Student: What is the target, and where does the binder sit?

Tutor: It is a dodecin domain-containing protein from the Patescibacteria group. The binder, an antibody Fv, covers a helix, the loop after it and the neighbouring strands.

Student: Here is the target sequence: MTIIKIRELIGVSEKSFEDALKNIVEHETGKGKNVTGAKVISQSVSVEDGKVREYKVNAKLAYLWKEE

And here is the starting Fv: VH: QVQLQQSGPRLVRPSQTLSLTCAISGDSVNKRLLLWSWIRQSPSRGLEWLGRTNYFKGWRNYYAVSVKSRITVNPDTSRNQFTLQLNSVTPEDTALYYCARINAADAGDDGFDYWGQGTLVTVSS VL: QSALTQPASVSGSPGQSITISCTGTSSEIRGYNGFSWYQQHPDKAPKVLLYDVSKRASGVSSRFSGSKSGNTASLTISGLQAEDQADYHCSSDLLKIIWVFGGGTKLTVL

The two are predicted to dock like this:
């Protein structure tokens, strides 16, 4: 039986929002989790000295899970 | 019922290679979503994660930056174990070494839920 | 110097509640996806108490609870008992697939 599980995670990057999302996905897939999709919930930045320091992505990841 | 049993020498001379073995019972080293780590503990640095191995479409190895140039973690499916090799040791590598497992089967499960008994390794002339 | 900062020691009396903090100190730590907590008695291996900030490991008493605000995770022990006297470690699994531990907190039960 196959189950879809959802987990909300926050990723960050000094480079871009896209990189922040990729960081979340790679973090989870490297553990062997079968991530099949992600939905971005929100994006934000931190600003220091008038410059963007961090790009942050809040995303819901979908996992394909085989129930045993 | 899962048990991690450590073995290996307790005294290593400087510049030699530290080698430890963690034998697994009650689970398989190549089971998907099980992550197998080495962690050490010393009075000066506390607990320090060293590296891990896990199987997912091939063996995946990840190492702490502080030891990346000297460390290898090797799984062995036939003996159901994994080993630590730490090259070119110095007295700074004297520590209590643990193997430990993470079960990543829950999407947010990142805790080390089973630990070996610990092996105190002294690096001294 | 650890990227996760814990107080060196805390103390409490039997029956009271205490809280141990664990704070990320760098921007890379701020990409945290979960915190875990471990109890370690003298001469014993650490034992996982909480993972994913607040989820209790199997067999762990409901007296142990966890929370997070910003870069600070907190372990709360209610109804403090003598056997709770131990070292407590936090850990975070960073975006770079690198686990880090805090420096540890010695809890004394008076």
């Amino acid at each position: 039986m196959t189950i879809i599980k959802i987990r909300e995670l926050i990723g960050v990057s000094e480079k871009s929002f896209e990189d922040a999302l990729k960081n979340i996905v790679e973090h989870e897939t490297g553990k062997g989790k079968n991530v099949t999709g992600a939905k971005v919930i929100s994006q934000s930045v931190s600003v220091e000295d008038g410059k963007v320091r961090e790009y942050k992505v809040n995303a819901k990841l979908a996992y394909l899970w085989k129930e045993e | 019922q899962v048990q991690l049993q450590q073995s290996g020498p307790r005294l290593v001379r400087p510049s030699q290679t530290l080698s430890l073995t963690c034998a697994i019972s009650g689970d398989s080293v190549n089971k998907r979503l099980l992550l197998w780590s080495w962690i050490r503990q010393s009075p000066s640095r506390g607990l320090e994660w060293l590296g891990r191995t896990n199987y997912f479409k091939g063996w995946r190895n990840y190492y702490a930056v502080s030891v990346k140039s000297r460390i290898t973690v090797n799984p062995d499916t036939s003996r159901n174990q994994f080993t630590l090799q730490l090259n070119s040791v110095t007295p700074e590598d004297t520590a209590l070494y643990y193997c430990a497992r993470i079960n990543a089967a829950d999407a947010g499960d990142d805790g080390f839920d089973y630990w070996g008994q610990g092996t105190l390794v002294t690096v001294s002339s | 110097q650890s990227a996760l900062t814990q107080p060196a020691s805390v103390s409490g009396s039997p029956g009271q509640s205490i809280t141990i903090s664990c704070t990320g100190t760098s921007s890379e730590i701020r990409g945290y996806n979960g915190f875990s907590w471990y109890q370690q008695h003298p001469d014993k291996a650490p034992k996982v108490l909480l993972y994913d900030v607040s989820k209790r490991a199997s067999g762990v008493s409901s007296r142990f609870s966890g929370s997070k605000s910003g870069n600070t995770a907190s372990l709360t022990i209610s109804g403090l008992q003598a056997e709770d006297q131990a070292d407590y470690h936090c850990s975070s699994d960073l975006l770079k697939i690198i686990w880090v531990f805090g420096g540890g907190t010695k809890l004394t039960v008076l």

How do they meet?

Tutor: Numbering runs sequentially along each chain, and binder residues are marked heavy or light. Target K31 lies against heavy L35 and light W99 and forms salt bridges with heavy D110 and light D93, while target R7 pairs with light D52. All structures and outcomes here are computed predictions, untested by experiment.

Student: What does light I97N, in CDR-L3, do?

Tutor: It gives a better predicted binder, which becomes the reference. Isoleucine has no stable target contact, whereas asparagine rests against target H27 and hydrogen-bonds to it through its own backbone. Light L95 gains contact with target N23, though light D93 stops packing against H27. A polar residue may suit this spot beside the helix.

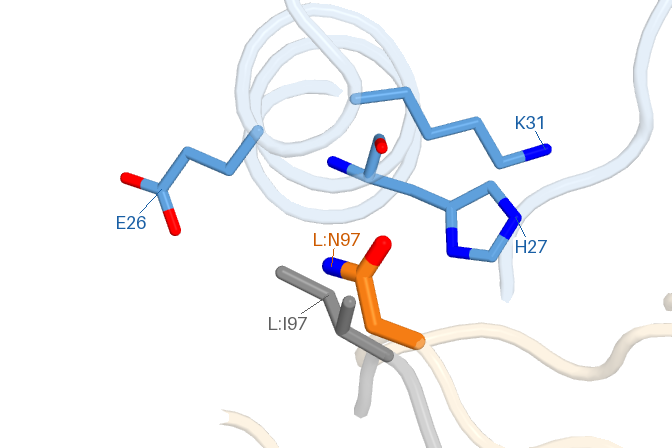
Light I97N, with the old side chain gray, the new one orange, and target E26, H27 and K31 blue. These views use one predicted model apiece and draw its polar contacts as dashes; the text goes by what most predictions agree on, which may be fewer bonds.

Student: And light S54D with light L94I?

Tutor: The pair is predicted to be neutral, so the reference stays. Light position 54, in CDR-L2, has no lasting target contact either way. Light position 94 bonds to target H27 through its backbone, which isoleucine also supplies.

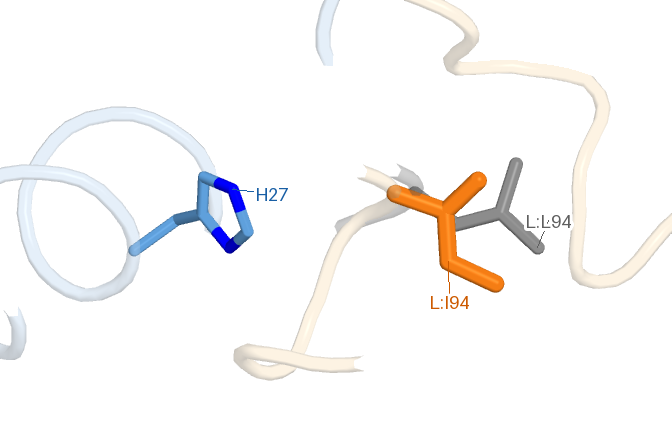
Light L94I beside target H27.

Student: What about heavy L35W with heavy R52Y?

Tutor: This variant is inferior by the score and is set aside. In CDR-H1, tryptophan lies against target K31 as leucine does. In CDR-H2, tyrosine loses arginine's hydrogen bond to the backbone of target G30, and heavy N54 and R60 also lose their hold on G30. The pair alone cannot tell us which change is responsible.

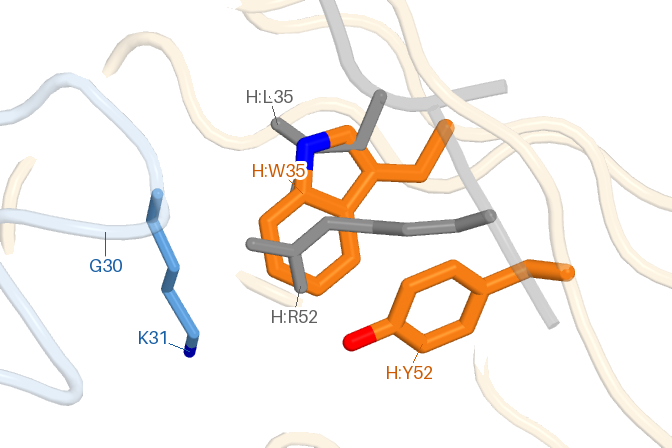
Heavy L35W and R52Y with target G30 and K31.

Student: How does heavy A105L fare, in CDR-H3?

Tutor: It is predicted to be harmless, but is not kept. Alanine only grazes target W65, while the longer leucine settles against it. Extra hydrophobic contact here apparently adds little.

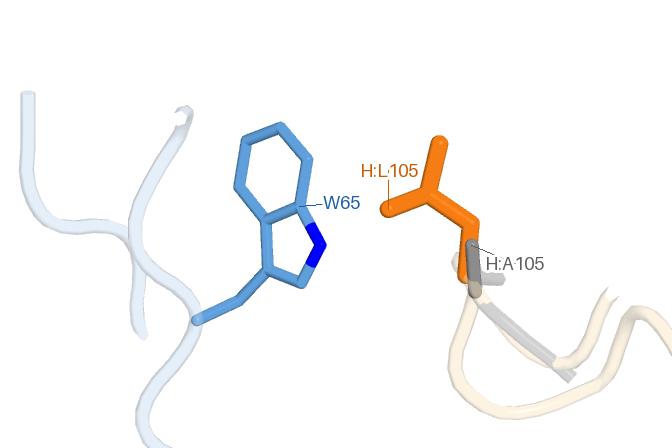
Heavy A105L next to target W65.

Student: And heavy L35W alone?

Tutor: It is predicted to be strongly deleterious. Leucine sits against target K31, but with tryptophan the complex has no reliable modelled arrangement. The large ring may fit poorly here. It does find a place alongside heavy R52Y, though, so crowding may depend on its neighbours; both variants trail the reference.

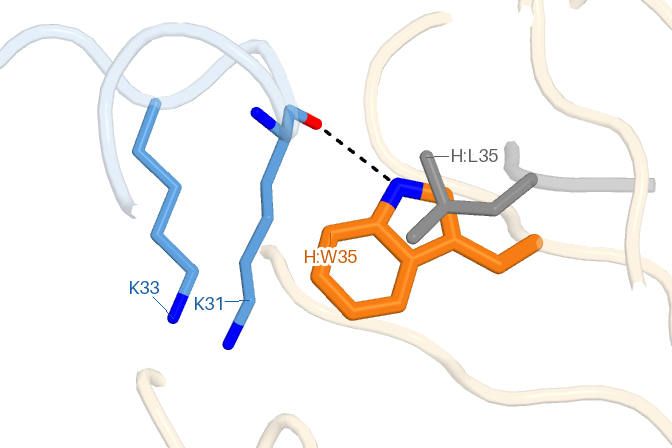
Heavy L35W with target K31 and K33.

Student: What happens with heavy D110G, in CDR-H3?

Tutor: The change is predicted to be neutral. The salt bridge to target K31 disappears, but heavy D109 comes to lie against that lysine, and the heavy A105 backbone bonds to target W65. These new contacts may compensate.

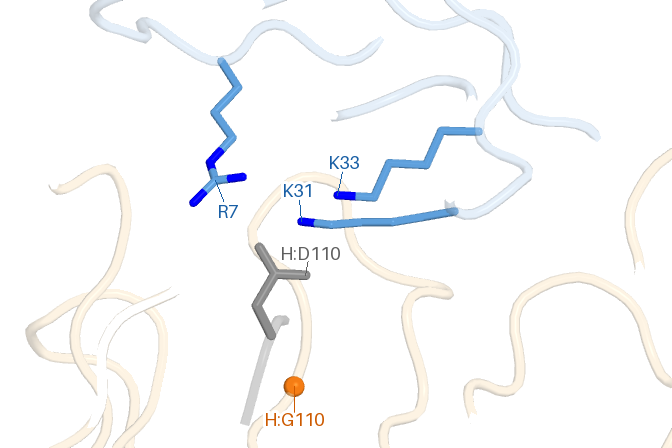
Heavy D110G near target R7, K31 and K33.

Student: And heavy L33I, in CDR-H1?

Tutor: By the score, it is level with the reference. Leucine touches target G32, K33 and W65; isoleucine keeps only W65, and light L95 loses target N23. A differently branched hydrophobic side chain seems adequate.

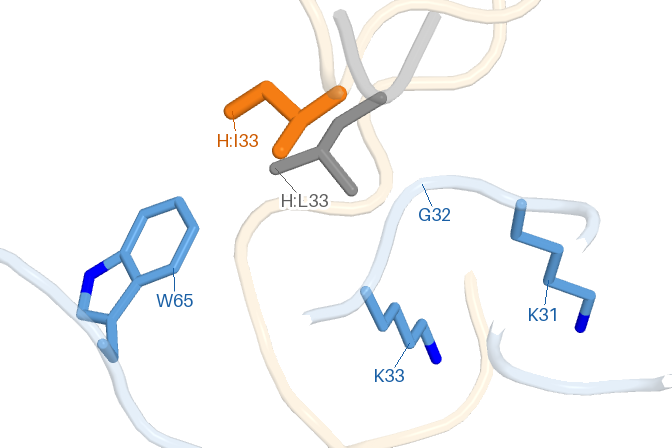
Heavy L33I with target K31, G32, K33 and W65.

Student: What does heavy D110I do?

Tutor: It is predicted to be harmless. Again the salt bridge goes and heavy D109 meets target K31, while light N33 gains packing with target I10. Since both glycine and isoleucine are tolerated, this charge looks dispensable.

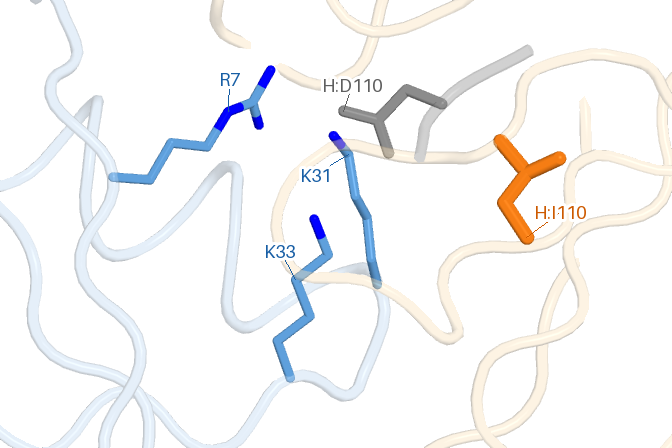
Heavy D110I near target R7, K31 and K33.

Student: How about heavy N54W together with heavy D106F?

Tutor: That is neither a better nor a poorer predicted binder. Tryptophan preserves the hydrogen bond to the target G30 backbone and adds packing with G30 and K31. Phenylalanine lies against target W65, which aspartate only brushes. Other contacts come and go, with the heavy A107 bond to target R7 and the light L94 bond to target H27 among the losses, so the effects may cancel.

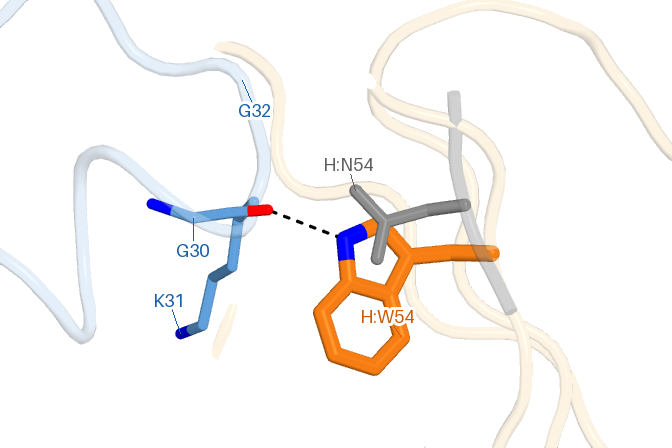
Heavy N54W beside target G30, K31 and G32.

Student: And light N97D?

Tutor: It is predicted to be neutral, and asparagine stays. Aspartate hydrogen-bonds to target H27 in place of asparagine's backbone bond and packing. Either small polar residue seems able to engage the histidine.

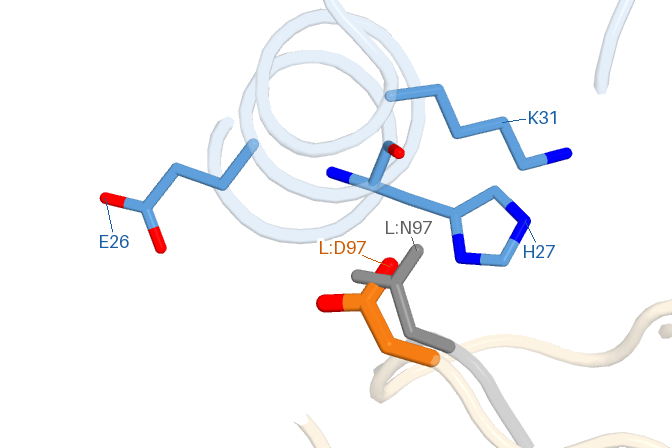
Light N97D with target E26, H27 and K31.

Student: What of heavy F56M, in CDR-H2?

Tutor: The variant is comparable by the score. Flexible methionine keeps phenylalanine's contact with target G32 and also reaches G30, which heavy R60 gives up. The aromatic ring appears unnecessary.

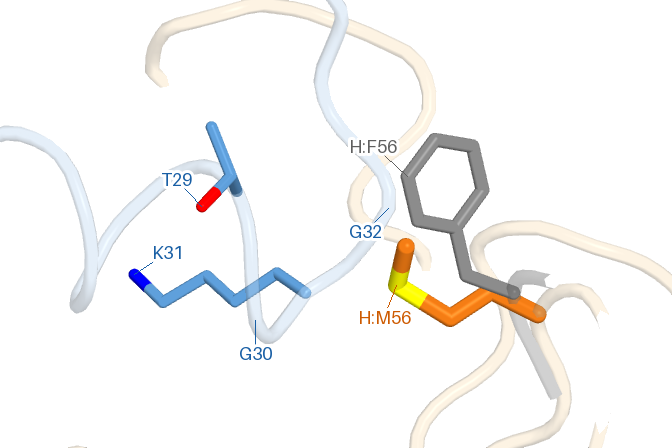
Heavy F56M along target T29, G30, K31 and G32.

Student: What comes of heavy R60H with light N33F?

Tutor: Together they are predicted to be neutral. Histidine only skims target G30, where arginine packs. In CDR-L1, phenylalanine loses asparagine's packing with target L9 and its bond to the I10 backbone. Light Y32 picks up I10, while light L95 loses target H27. The contacts do not explain why these losses cost so little.

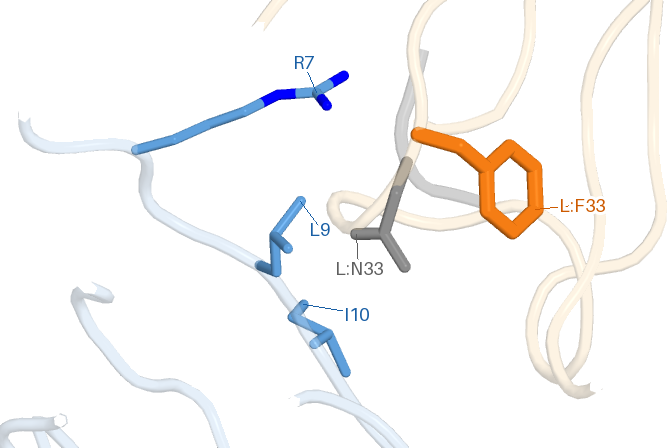
Light N33F near target R7, L9 and I10.

Student: And heavy A105I?

Tutor: It is an equivalent predicted binder. Isoleucine, like alanine, hardly reaches target W65, and heavy L33 loses its contact there. The reference still carries only light I97N.

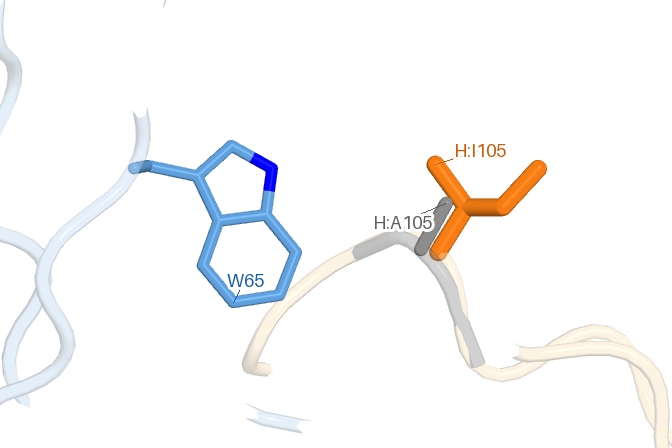
Heavy A105I next to target W65.

Student: How do heavy F56G and light R30Y fare together?

Tutor: The variant is superior by the score, and both changes enter the reference. Glycine gives up phenylalanine's contact with target G32, while heavy Y62, in the framework, gains one with G30. In CDR-L1, arginine grazes target I10 and tyrosine grazes V12. Removing bulk or positive charge might let the Fv settle better, but these modest contacts leave the cause open, and neither change is isolated.

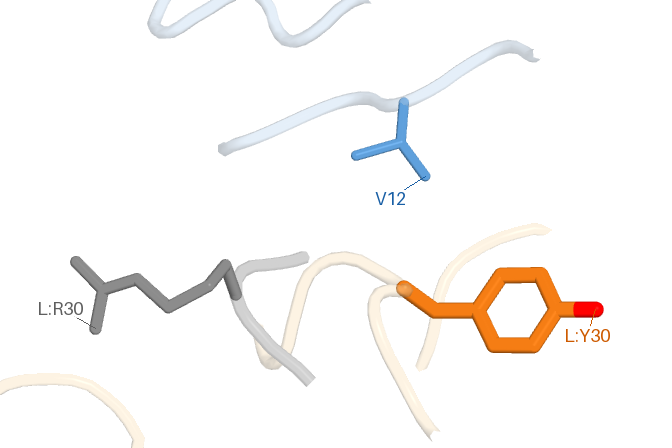
Light R30Y near target V12, with the old binder laid onto the new pose.

Student: What does heavy L33Q do?

Tutor: It makes a poorer predicted binder, so leucine stays. Leucine's packing with target G32, K33 and W65 gives way to glancing contact with K31, G32 and K33, although light Y30 now rests on target V12. Given that isoleucine is tolerated, this position probably needs hydrophobic character that glutamine's amide lacks.

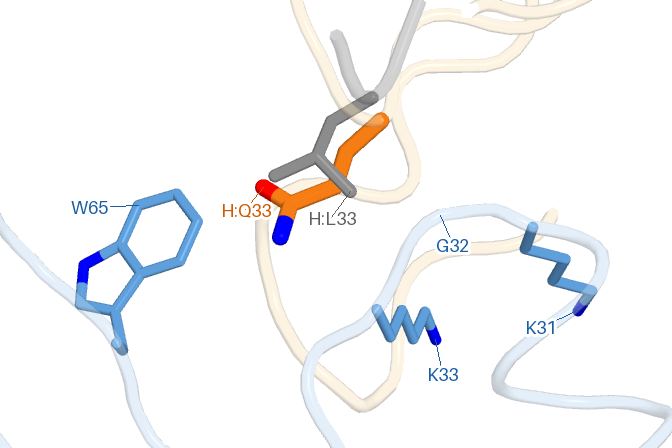
Heavy L33Q with target K31, G32, K33 and W65.

Student: And light G34Y, in CDR-L1?

Tutor: This change is predicted to be beneficial and joins the reference. Glycine scarcely meets target R7, whereas tyrosine lies against L9 and E28 and hydrogen-bonds to E28. It plausibly fills space between strand and helix, its ring suiting the leucine and its hydroxyl the carboxylate. Light L95 also gains target I24, while heavy A105 loses W65 and heavy A107 its bond to R7.

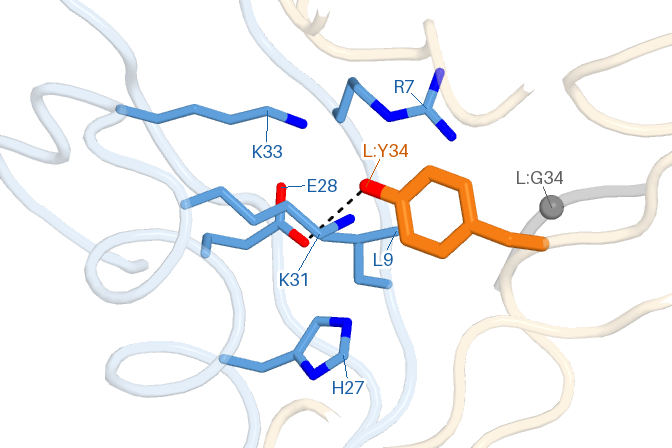
Light G34Y among target R7, L9, H27, E28, K31 and K33.

Student: What about heavy A107D, in CDR-H3?

Tutor: It is predicted to be neutral and is not carried forward. Alanine packs against target R7 and Y63 and bonds to K33 through its backbone. Aspartate only brushes target K5, R7 and W65, and heavy L33 loses W65. Nearby positive charges might offset the losses, but no salt bridge from this aspartate appears.

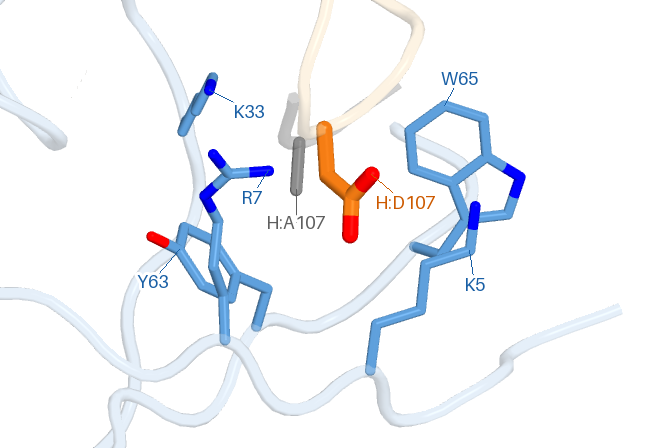
Heavy A107D with target K5, R7, K33, Y63 and W65.

Student: Which design is best overall?

Tutor: The one combining heavy F56G with light R30Y, G34Y and I97N, a far better predicted binder than the start. Its sequence is: VH: QVQLQQSGPRLVRPSQTLSLTCAISGDSVNKRLLLWSWIRQSPSRGLEWLGRTNYGKGWRNYYAVSVKSRITVNPDTSRNQFTLQLNSVTPEDTALYYCARINAADAGDDGFDYWGQGTLVTVSS VL: QSALTQPASVSGSPGQSITISCTGTSSEIYGYNYFSWYQQHPDKAPKVLLYDVSKRASGVSSRFSGSKSGNTASLTISGLQAEDQADYHCSSDLLKNIWVFGGGTKLTVL

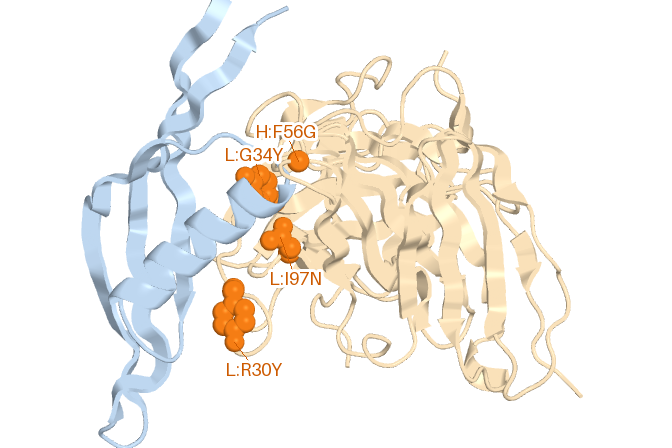
The whole final complex, with the target pale blue, the binder pale orange and side chains that differ from the start as orange spheres.

Student: So what does this target want from a binder?

Tutor: At the helix, the predictions favor a small polar residue at light 97 for target H27, and tyrosine at light 34 spanning target L9 and E28. They favor an aliphatic side chain at heavy 33 by target W65, and leucine at heavy 35 against K31. Glycine at heavy 56 and tyrosine at light 30 are supported only as a pair.

The best design also has heavy R32, R52 and N54 hydrogen-bonding to the target backbone at G30 or G32, light L95 packing between strand and helix, and light D52 and D93 pairing with target R7 and K31, though no variant isolates their worth. The predictions argue against tryptophan at heavy 35 and glutamine at heavy 33, and show little benefit from bulk at heavy 105 or charge at heavy 110.